# Reading a three-helix binder against aldoketomutase, residue by residue

The target is bacterial aldoketomutase: MDRLKFKFVHNNFNVLELGRSMYFYEEALGLKEIRRITAEDGSFILVYLGDGESPFELELTWLRDRKEPYNLGDNEFHLAFAVKDFEAARAKHREMGCIVYENEKMGIYFIADPDGYWLEILPMLPLKK

The starting design is a minibinder: GLTEEELRRRLREAFREMFREARQAAKESGGSNLAFARFMASAENVRLIRRLQRELREFLRRQ

Predicted structure:
């Protein structure tokens, strides 16, 4: 039974411009590069981002020969992040201009990264009146 | 010359403007994520971000 136990390890986003995505994730979410894998022929770069605490990573895939924006289809997929100071995060993301949806009743909002991937922002602590 | 803080401020402002316009493009297209991504990937926007990031990297290398 333990031989077949699986663990979450990473989520991947293919990105059109690696530098802009790395800037966005550090600025918006404090995620920093842990490691990278570069193809010998330069055909791809994989960058792994972390929060400094979780073992789970965000993988950014850059493909040299991909020049067109990715079509995310219905975009009914998102990755979620919890934050201790929810209101400070919301103010920062509002200033960055990246908020794409807010649900005040549920106490959450979404930001978009530079390729249009939706990222959910939730409080670690309950919001109070 | 520009300081590190001024280069970082210009990057923040460039991203803010790009995001605002990309959200507007998506709204005008009925919420199209592809319209958003196409605007962010315009040649002008890509060149601007690459230039600012290059300038910041060069400034930091001199330190």
């Amino acid at each position: 039974m333990d031989r077949l136990k699986f663990k979450f390890v990473h989520n991947n986003f293919n990105v059109l411009e690696l530098g802009r995505s790395m800037y966005f994730y550090e600025e918006a979410l404090g995620l920093k590069e842990i490691r990278r894998i570069t193809a010998e022929d330069g055909s791809f770069i994989l960058v792994y981002l972390g929060d400094g605490e979780s073992p789970f990573e965000l993988e950014l895939t850059w493909l040299r020969d991909r020049k067109e924006p990715y079509n995310l289809g219905d975009n009914e997929f998102h990755l979620a992040f919890a934050v201790k100071d929810f209101e400070a995060a919301r103010a920062k993301h509002r200033e960055m201009g990246c908020i794409v949806y807010e649900n005040e009743k549920m106490g959450i909002y979404f930001i978009a990264d530079p390729d249009g991937y939706w990222l959910e922002i939730l409080p670690m602590l309950p919001l109070k009146k | 010359g520009l300081t590190e803080e001024e280069l970082r401020r210009r990057l923040r402002e460039a991203f803010r403007e790009m995001f605002r316009e990309a959200r507007q493009a998506a709204k005008e297209s009925g919420g199209s994520n592809l319209a958003f991504a196409r605007f962010m990937a315009s040649a002008e926007n890509v060149r601007l971000i690459r230039r600012l990031q290059r300038e910041l990297r060069e400034f930091l290398r001199r330190q």

Everything reported here about structure and binding is a computed prediction; nothing was measured.

## From the Tyr23 side to the Leu72 loop

The first variant carries four substitutions, Phe15Met/Arg16Asn/Phe36Asn/Gln53Tyr, and its predicted binding is much weaker than that of the starting design. In the start, binder Phe15 rests against target Arg20 and Tyr23, while Arg16 lies along Glu95 and Met96 and hydrogen-bonds to the backbone of Glu95. On helix 2, Phe36 covers target Ala112 and Gly116; on helix 3, Gln53 hydrogen-bonds to the backbone of Gly19. The model finds no dependable placement for the variant, so its new contacts can't be read. Swapping the greasy Phe36 for a small polar Asn probably hurts, but the four changes can't be separated. The starting design remains the current lead.

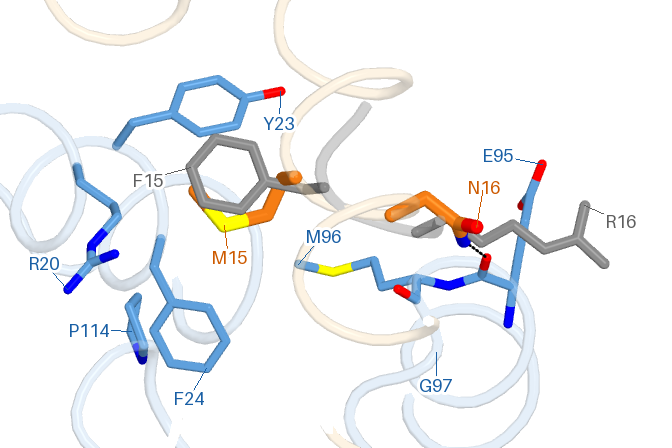
Close-up of Phe15Met and Arg16Asn near target residues Arg20, Tyr23, Phe24, Glu95, Met96, Gly97 and Pro114, with the old side chains gray, the new ones orange and the target's residues blue. In every panel, a dashed line is a polar contact in that particular model; a bond that most other predictions lack is treated as absent in the text.

Next comes a single substitution, Asn33Gln, on helix 2. It is predicted to boost binding, and it becomes the current lead. The original Asn33 sits against target Leu72 and hydrogen-bonds to Asn75. Gln33 keeps the amide group but is one carbon longer. It still touches Leu72, adds Gly116, and now hydrogen-bonds to the backbone of Tyr70, Leu72 and Asp115. The extra reach likely explains the gain, since it lets one polar side chain serve several backbone groups in these loops.

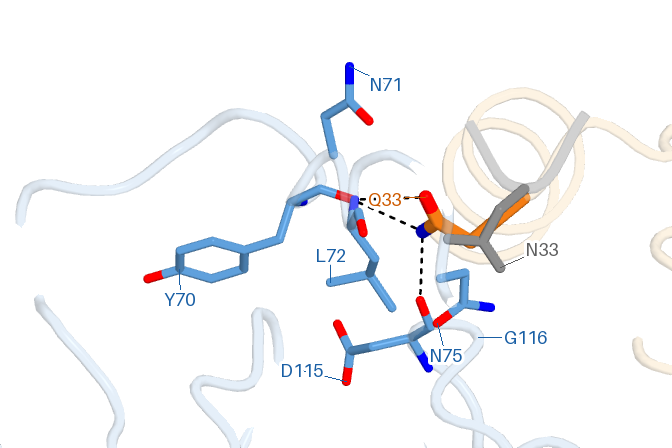
Close-up of Asn33Gln beside target residues Tyr70, Asn71, Leu72, Asn75, Asp115 and Gly116.

With Gln33 in place, a variant combines Arg12Lys/Phe19Lys/Arg38His/Val46Ala. Predicted affinity is far lower, and the lead stays put. In the lead, Phe19 on helix 1 is surrounded by target Phe24, Gly97, Cys98, Asp113 and Pro114. Arg38 lies against Pro69, Val46 against Glu17, and Arg12 only grazes Tyr23 and Glu27. The variant has no reliable predicted pose, so the fate of these contacts is unknown. Placing a charged Lys where the Phe19 ring was buried among Phe24 and Pro114 is a likely contributor, though three other changes came with it.

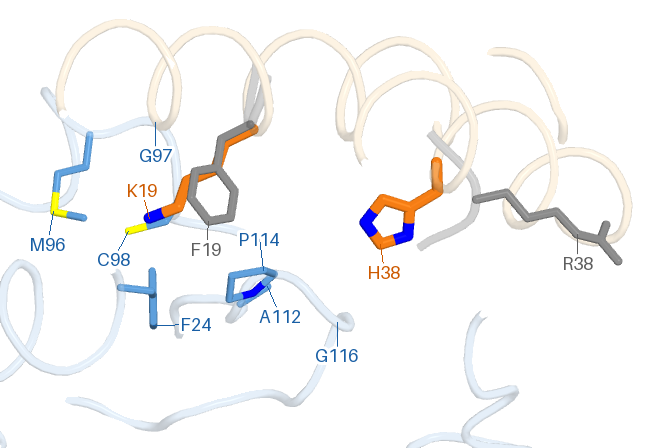
Close-up of Phe19Lys and Arg38His, with the variant laid onto the earlier design's pose, near target residues Phe24, Met96, Gly97, Cys98, Ala112, Pro114 and Gly116.

Position 33 is changed again, this time alone, by Gln33Phe. The substitution is predicted to diminish binding severely. Gln33 had been holding the backbone of target Tyr70, Leu72 and Asp115 through hydrogen bonds, with packing against Leu72 and Gly116. Phe33 has none of these contacts and touches Trp118 instead. A phenyl ring cannot replace an amide's hydrogen bonds, which probably accounts for much of the loss. Gln33 is kept.

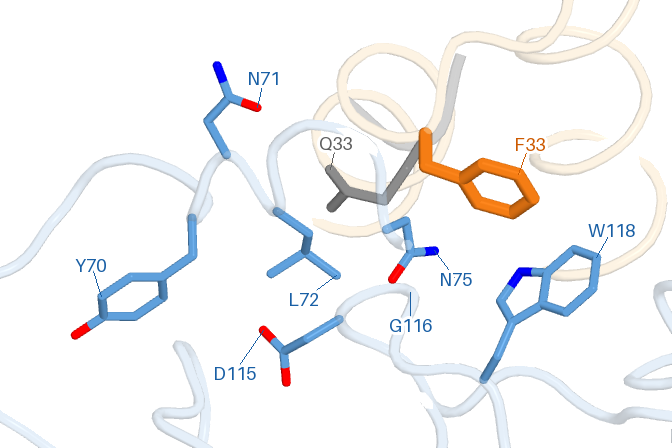
Close-up of Gln33Phe near target residues Tyr70, Asn71, Leu72, Asn75, Asp115, Gly116 and Trp118.

## The Phe19 site and its surroundings

Phe19Ala tests the helix 1 aromatic by itself. Predicted binding is much weaker, and because nothing else changed, the loss belongs to this position. The Phe19 ring touches five target residues: Phe24, Gly97, Cys98, Asp113 and Pro114. Ala has only a methyl group to offer there. The variant's pose is too uncertain to show what takes the ring's place, but the lost bulk is the natural suspect. The lead keeps Phe19.

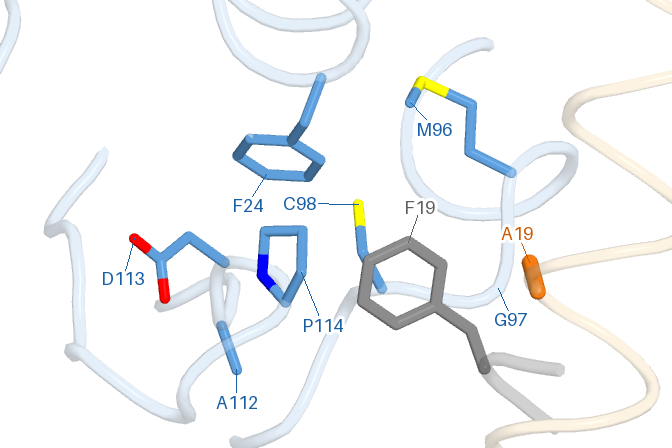
Close-up of Phe19Ala, with the variant laid onto the earlier design's pose, near target residues Phe24, Met96, Gly97, Cys98, Ala112, Asp113 and Pro114.

A broader variant joins Leu11Phe/Phe19Leu/Leu34Ile/Arg50Lys. It, too, is predicted to diminish binding by a wide margin, leaving the current lead in place. Before the change, Leu11 rests on target Tyr23, Leu34 on Asn71, and Arg50 forms a salt bridge with Glu17. Each replacement keeps the general character of the original, greasy for greasy and positive for positive, yet the model can't settle on a pose. Leu19 is greasy but lacks an aromatic ring, which may matter; the group doesn't show which change does the damage.

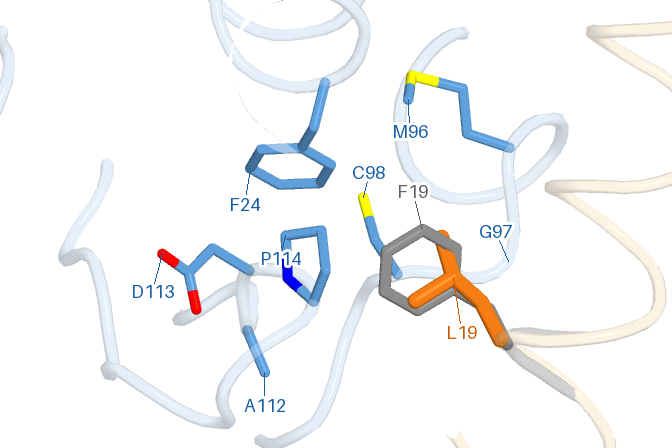
Close-up of Phe19Leu near target residues Phe24, Met96, Gly97, Cys98, Ala112, Asp113 and Pro114.

The following variant is Arg12Asn/Phe19Pro/Leu34Val/Ala37Val, and its predicted affinity is far lower than the lead's. Arg12 and Ala37 make only marginal contacts in the lead, Ala37 with target Pro69, Tyr70 and Asp115. Phe19 and Leu34 are more engaged, the first in its five-residue site and the second against Asn71. No trustworthy pose emerges for the variant. Proline is a poor fit in the middle of a helix, so Pro19 may disturb helix 1 as well as removing the ring. The lead is unchanged.

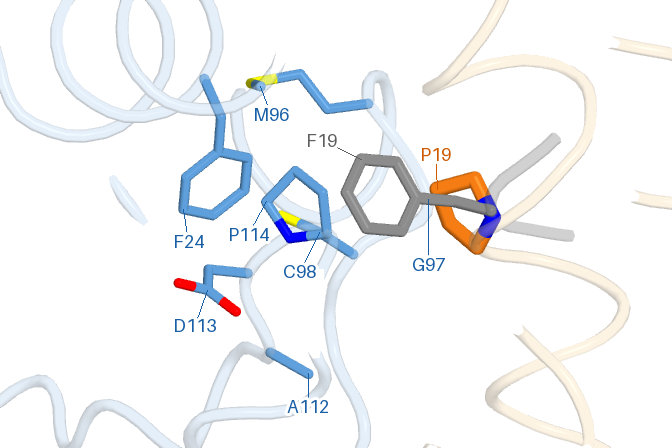
Close-up of Phe19Pro near target residues Phe24, Met96, Gly97, Cys98, Ala112, Asp113 and Pro114.

Leaving Phe19 alone, another variant makes the substitutions Leu11Asp/Arg23Ile/Leu34Tyr/Gln53Asn. Predicted binding is weaker, though the drop is plain rather than drastic, and the lead holds. Here the new contacts are visible. Asp11 still lies against target Tyr23, and Tyr34 spreads from Asn71 to Pro69 and Tyr70. Asn53 turns from Gly19 to Tyr23. Ile23 keeps its contact with Val100 but loses Arg23's hydrogen bond to the backbone of Gly97. Elsewhere, binder Arg8 gains a salt bridge with Glu27, Phe36 reaches Asp115, and Ala41 meets Pro69. These gains don't make up the difference; the lost bond at Gly97 may be part of the reason.

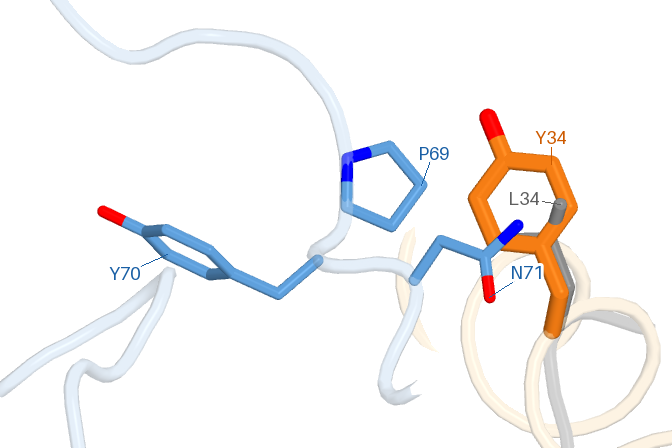
Close-up of Leu34Tyr beside target residues Pro69, Tyr70 and Asn71.

Phe19Met/Arg20Ser/Leu34Arg/Arg50Asn comes next, and it is predicted to diminish binding greatly. Binder Arg20 only skims target Gly97 in the lead, so its change removes little visible contact. The other three positions do more: Phe19 fills its site, Leu34 touches Asn71, and Arg50 pairs with Glu17. The variant's pose is unresolved. Asn50 has no charge with which to keep that salt bridge, a plausible part of the loss, but Met19 and Arg34 change at the same time. The lead goes forward as it was.

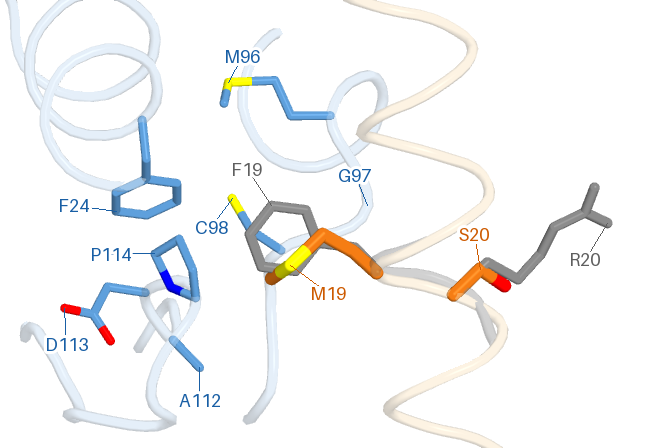
Close-up of Phe19Met and Arg20Ser near target residues Phe24, Met96, Gly97, Cys98, Ala112, Asp113 and Pro114.

A variant spanning all three helices has Arg16Glu/Gln33Thr/Met40Glu/Arg50Tyr. Its predicted binding is much weaker, so it is set aside. In the lead, Arg16 lies beside target Glu95 and Met96, and Gln33 holds its backbone hydrogen bonds. Met40 rests on Pro114 while its own backbone hydrogen-bonds to target Arg20, and Arg50 pairs with Glu17. No confident arrangement replaces this one. Glu16 would put a negative charge close to the target's Glu95, a likely source of repulsion, though its share of the loss can't be isolated.

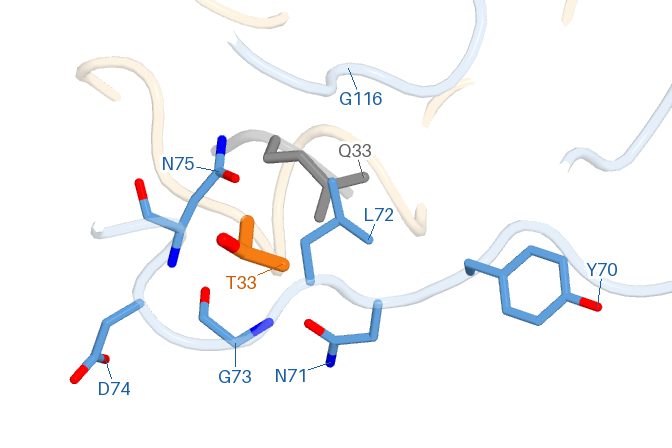
Close-up of Gln33Thr, with the variant laid onto the earlier design's pose, near target residues Tyr70, Asn71, Leu72, Gly73, Asp74, Asn75 and Gly116.

## Helix 3 along Glu17, Gly19 and Arg20

On helix 3, Val46Gln is made alone. Predicted affinity is lower, a plain loss, and Val46 stays in the lead. Both side chains lie against target Glu17, so that contact survives. What disappears is the neighboring contact between binder Ile49 and target Arg20. Gln is longer and more polar than Val, and it may suit this packed edge less well.

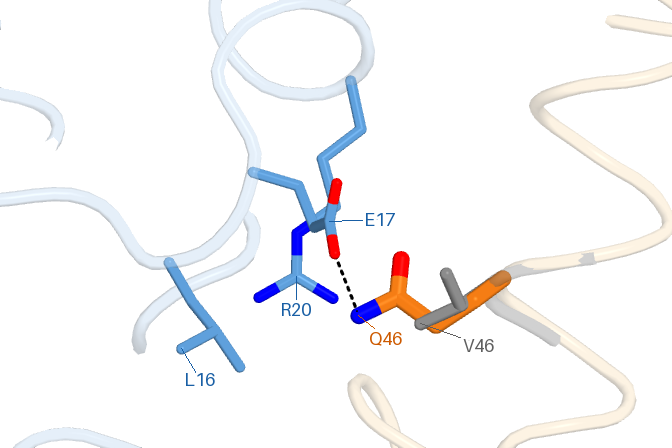
Close-up of Val46Gln near target residues Leu16, Glu17 and Arg20.

One helical turn along, Ile49Met is also tested alone. Predicted binding is about the same, and the lead is retained. Ile49 sits against target Arg20, whereas Met49 makes only slight contact with Arg20 and Tyr23. Other contacts appear at the same time: binder Phe15 meets Phe24 and Pro114, and Gln53 hydrogen-bonds to the backbone of Arg20. These may offset the weaker contact at 49, as both side chains are greasy and similar in size.

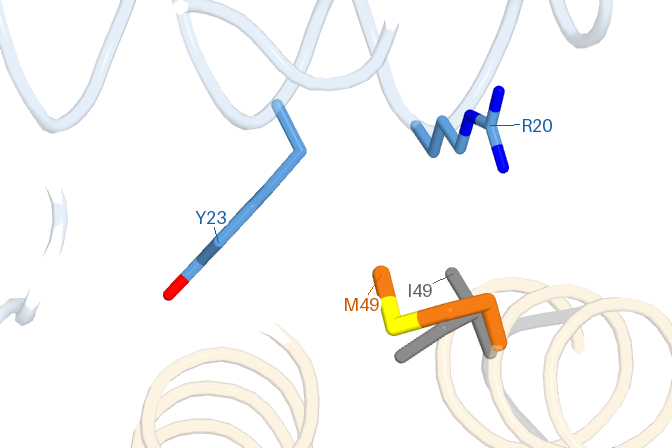
Close-up of Ile49Met beside target residues Arg20 and Tyr23.

The next variant brings together Arg9Ala/Leu11Ile/Arg47Glu/Gln53Leu. It is predicted to boost binding and becomes the new current lead, carrying all four substitutions along with Gln33. Positions 9 and 47 have no steady contact with the target before or after. Ile11 rests on target Tyr23 just as Leu11 did. The clearest change is at 53, where Gln gives up its hydrogen bond to the backbone of Gly19 and Leu packs against both Gly19 and Tyr23. Ala41 also gains contact with Pro69. A greasy side chain facing the Tyr23 ring may help, but the improvement belongs to the group.

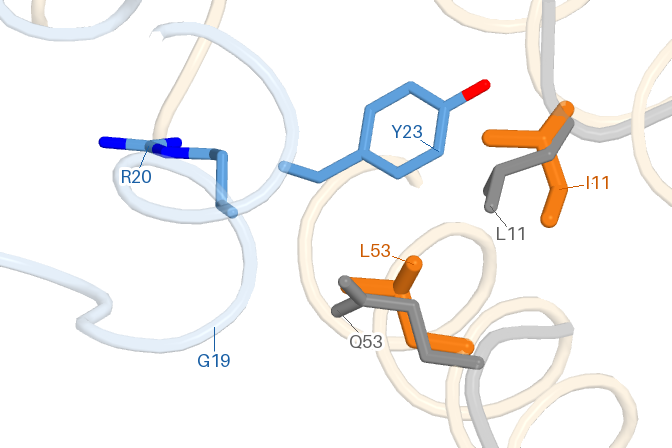
Close-up of Gln53Leu and Leu11Ile near target residues Gly19, Arg20 and Tyr23.

## Helix 1 and helix 3 around the new lead

Back at the helix 1 aromatic, Phe19Trp is made alone on the new lead. Predicted binding is weaker, and Phe19 stays. The local contacts alone would not suggest this: Trp19 keeps all five of Phe19's target neighbors, adds Ala112, and hydrogen-bonds to that residue's backbone. Yet binder Arg16 loses its contact with Glu95, and Phe36 loses Ala112. Trp is the larger side chain, so it may be displacing its neighbors.

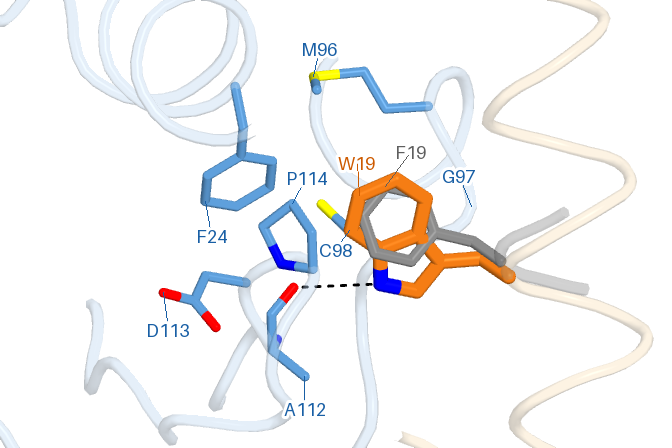
Close-up of Phe19Trp near target residues Phe24, Met96, Gly97, Cys98, Ala112, Asp113 and Pro114.

Ile49Met returns, now beside Leu53. The substitution leaves predicted affinity essentially unchanged, so the lead keeps Ile49. This time Met49 holds on to target Arg20. Binder Phe15 gains contact with Pro114, Leu53 with Arg20, and Leu56 with Tyr23. The added contacts bring no predicted benefit, and the contact pattern doesn't say why.

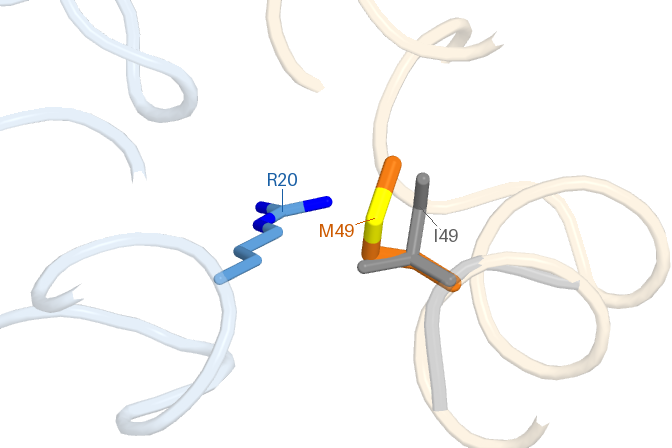
Close-up of Ile49Met beside target residue Arg20.

Arg16Asn/Phe19Asp/Arg38Lys/Ala41Ile changes helices 1 and 2 together. Predicted binding is much weaker, and none of the four is carried forward. In the lead, Arg16 lies against target Glu95 and Met96, Phe19 fills its usual site, and Arg38 and Ala41 both touch Pro69. The model gives no dependable pose for the variant. Asp19 is small and negatively charged, a poor stand-in for a ring next to Phe24 and Pro114, and target Asp113 is close by. That is a probable factor, not a proven one.

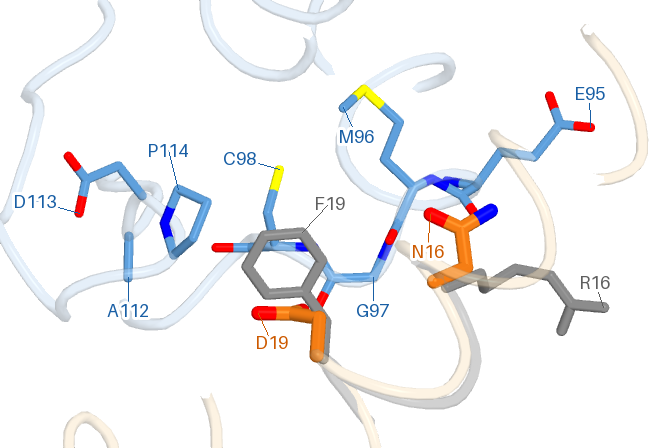
Close-up of Phe19Asp and Arg16Asn, with the variant laid onto the earlier design's pose, near target residues Glu95, Met96, Gly97, Cys98, Ala112, Asp113 and Pro114.

Another variant takes Glu6Gln/Phe39Glu/Val46Leu/Ile49Met. Its predicted affinity matches the lead's closely, and the lead is retained. Binder positions 6 and 39 have no steady target contact in either design. Leu46 stays against target Glu17, as Val46 did, while Met49 only brushes Arg20. Phe15 gains Pro114, Leu53 gains Arg20 and Leu56 gains Tyr23, but Ala41 loses Pro69. The two contacting substitutions both keep a greasy side chain, which may be why so little changes overall.

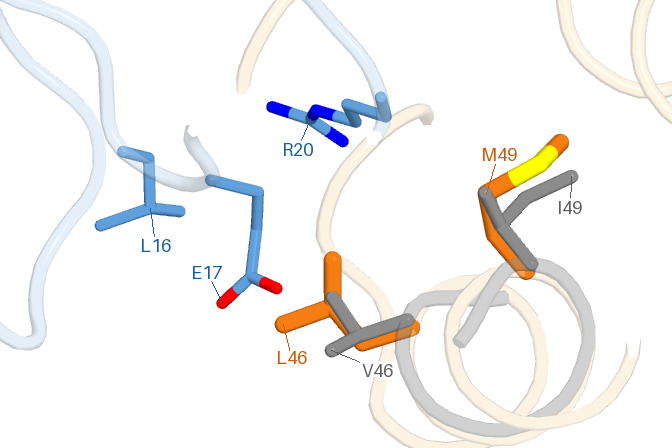
Close-up of Val46Leu and Ile49Met near target residues Leu16, Glu17 and Arg20.

In Arg8Leu/Phe15Ile/Phe19Tyr/Leu53Asp, three of the four substitutions fall on helix 1. The variant is predicted to diminish binding strongly, and the lead is unaffected. Ile15 only grazes target Tyr23 and loses Arg20. Tyr19 gains a hydrogen bond to the backbone of Ala112 but gives up Asp113 and Pro114. Asp53 has no steady contact, where Leu53 had covered Gly19 and Tyr23. Position 8 remains marginal. Farther off, Arg16 loses Glu95, Arg23 loses Val100 and Gln33 loses Asn75. The shrinking of greasy contact around Tyr23 is a reasonable explanation, shared among several changes.

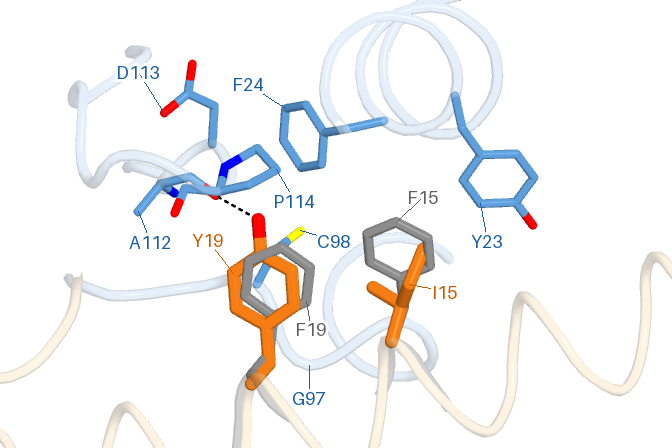
Close-up of Phe19Tyr and Phe15Ile near target residues Tyr23, Phe24, Gly97, Cys98, Ala112, Asp113 and Pro114.

The variant Arg8Glu/Phe15Trp/Ile49Val/Arg50Gln also has far weaker predicted binding than the lead, which stays as it is. Trp15 actually touches more of the target than Phe15, adding Phe24 and Pro114 to Arg20 and Tyr23. Val49 still meets Arg20, and binder Arg12 gains a salt bridge with Glu95. Against this, Gln50 barely contacts Glu17, Val46 loses Glu17 and Phe36 loses Ala112. The missing positive charge at 50 likely contributes, but the group can't prove it.

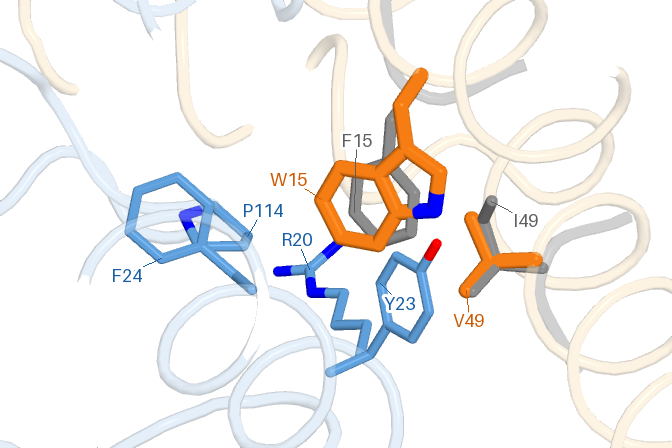
Close-up of Phe15Trp and Ile49Val near target residues Arg20, Tyr23, Phe24 and Pro114.

## The best predicted design

The overall best is the lead that combines Asn33Gln with Arg9Ala/Leu11Ile/Arg47Glu/Gln53Leu. Its predicted binding is stronger than the start's, and its modelled interface is confident.

The best design: GLTEEELRARIREAFREMFREARQAAKESGGSQLAFARFMASAENVELIRRLLRELREFLRRQ

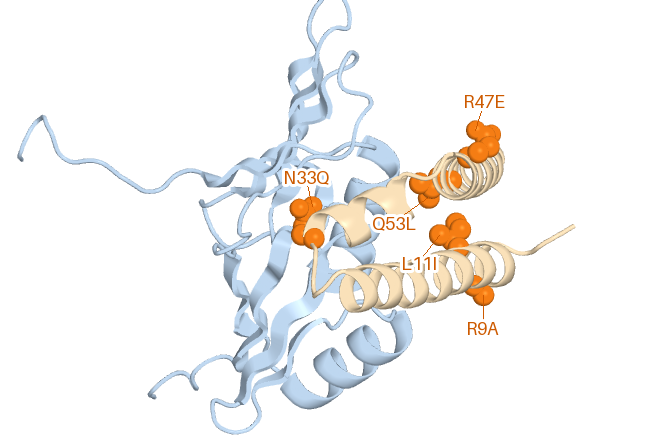
The whole final complex, with the target pale blue, the binder pale orange and the side chains that differ from the start shown as orange spheres.

## What this target wants from a binder

The predictions favor Phe at position 19, set among target Phe24, Gly97, Cys98, Asp113 and Pro114. Ala alone is far worse there and Trp alone is worse, so both too little bulk and too much appear costly. Lys, Leu, Pro, Met, Asp and Tyr also appear only in weaker variants, but always with other changes.

At position 33, they favor a long, polar, uncharged side chain that can hydrogen-bond to the backbone around Tyr70, Leu72 and Asp115. Gln does better than Asn, and Phe does much worse.

Along helix 3, greasy side chains suit the predicted interface. Val46 is preferred to Gln, and Leu appears tolerable there. Ile and Met are interchangeable at 49. Leu at 53 belongs to an improved group, whereas Asp, Asn and Tyr at that position occur only in weaker ones. Ile at 11, facing Tyr23, comes from the same improved group.

Other advice is more tentative, because those positions changed only in company. Keeping Arg50 near Glu17, Arg16 near Glu95 and Arg23 near Gly97 is prudent, as is keeping the greasy Phe15, Phe36 and Met40; every variant that altered one of them is predicted to bind less well. What to avoid, then, is polar or charged replacement of the buried greasy residues, loss of the backbone hydrogen bonds at 33, and the assumption that more contacts mean stronger predicted binding. Trp19 adds contacts and still falls behind.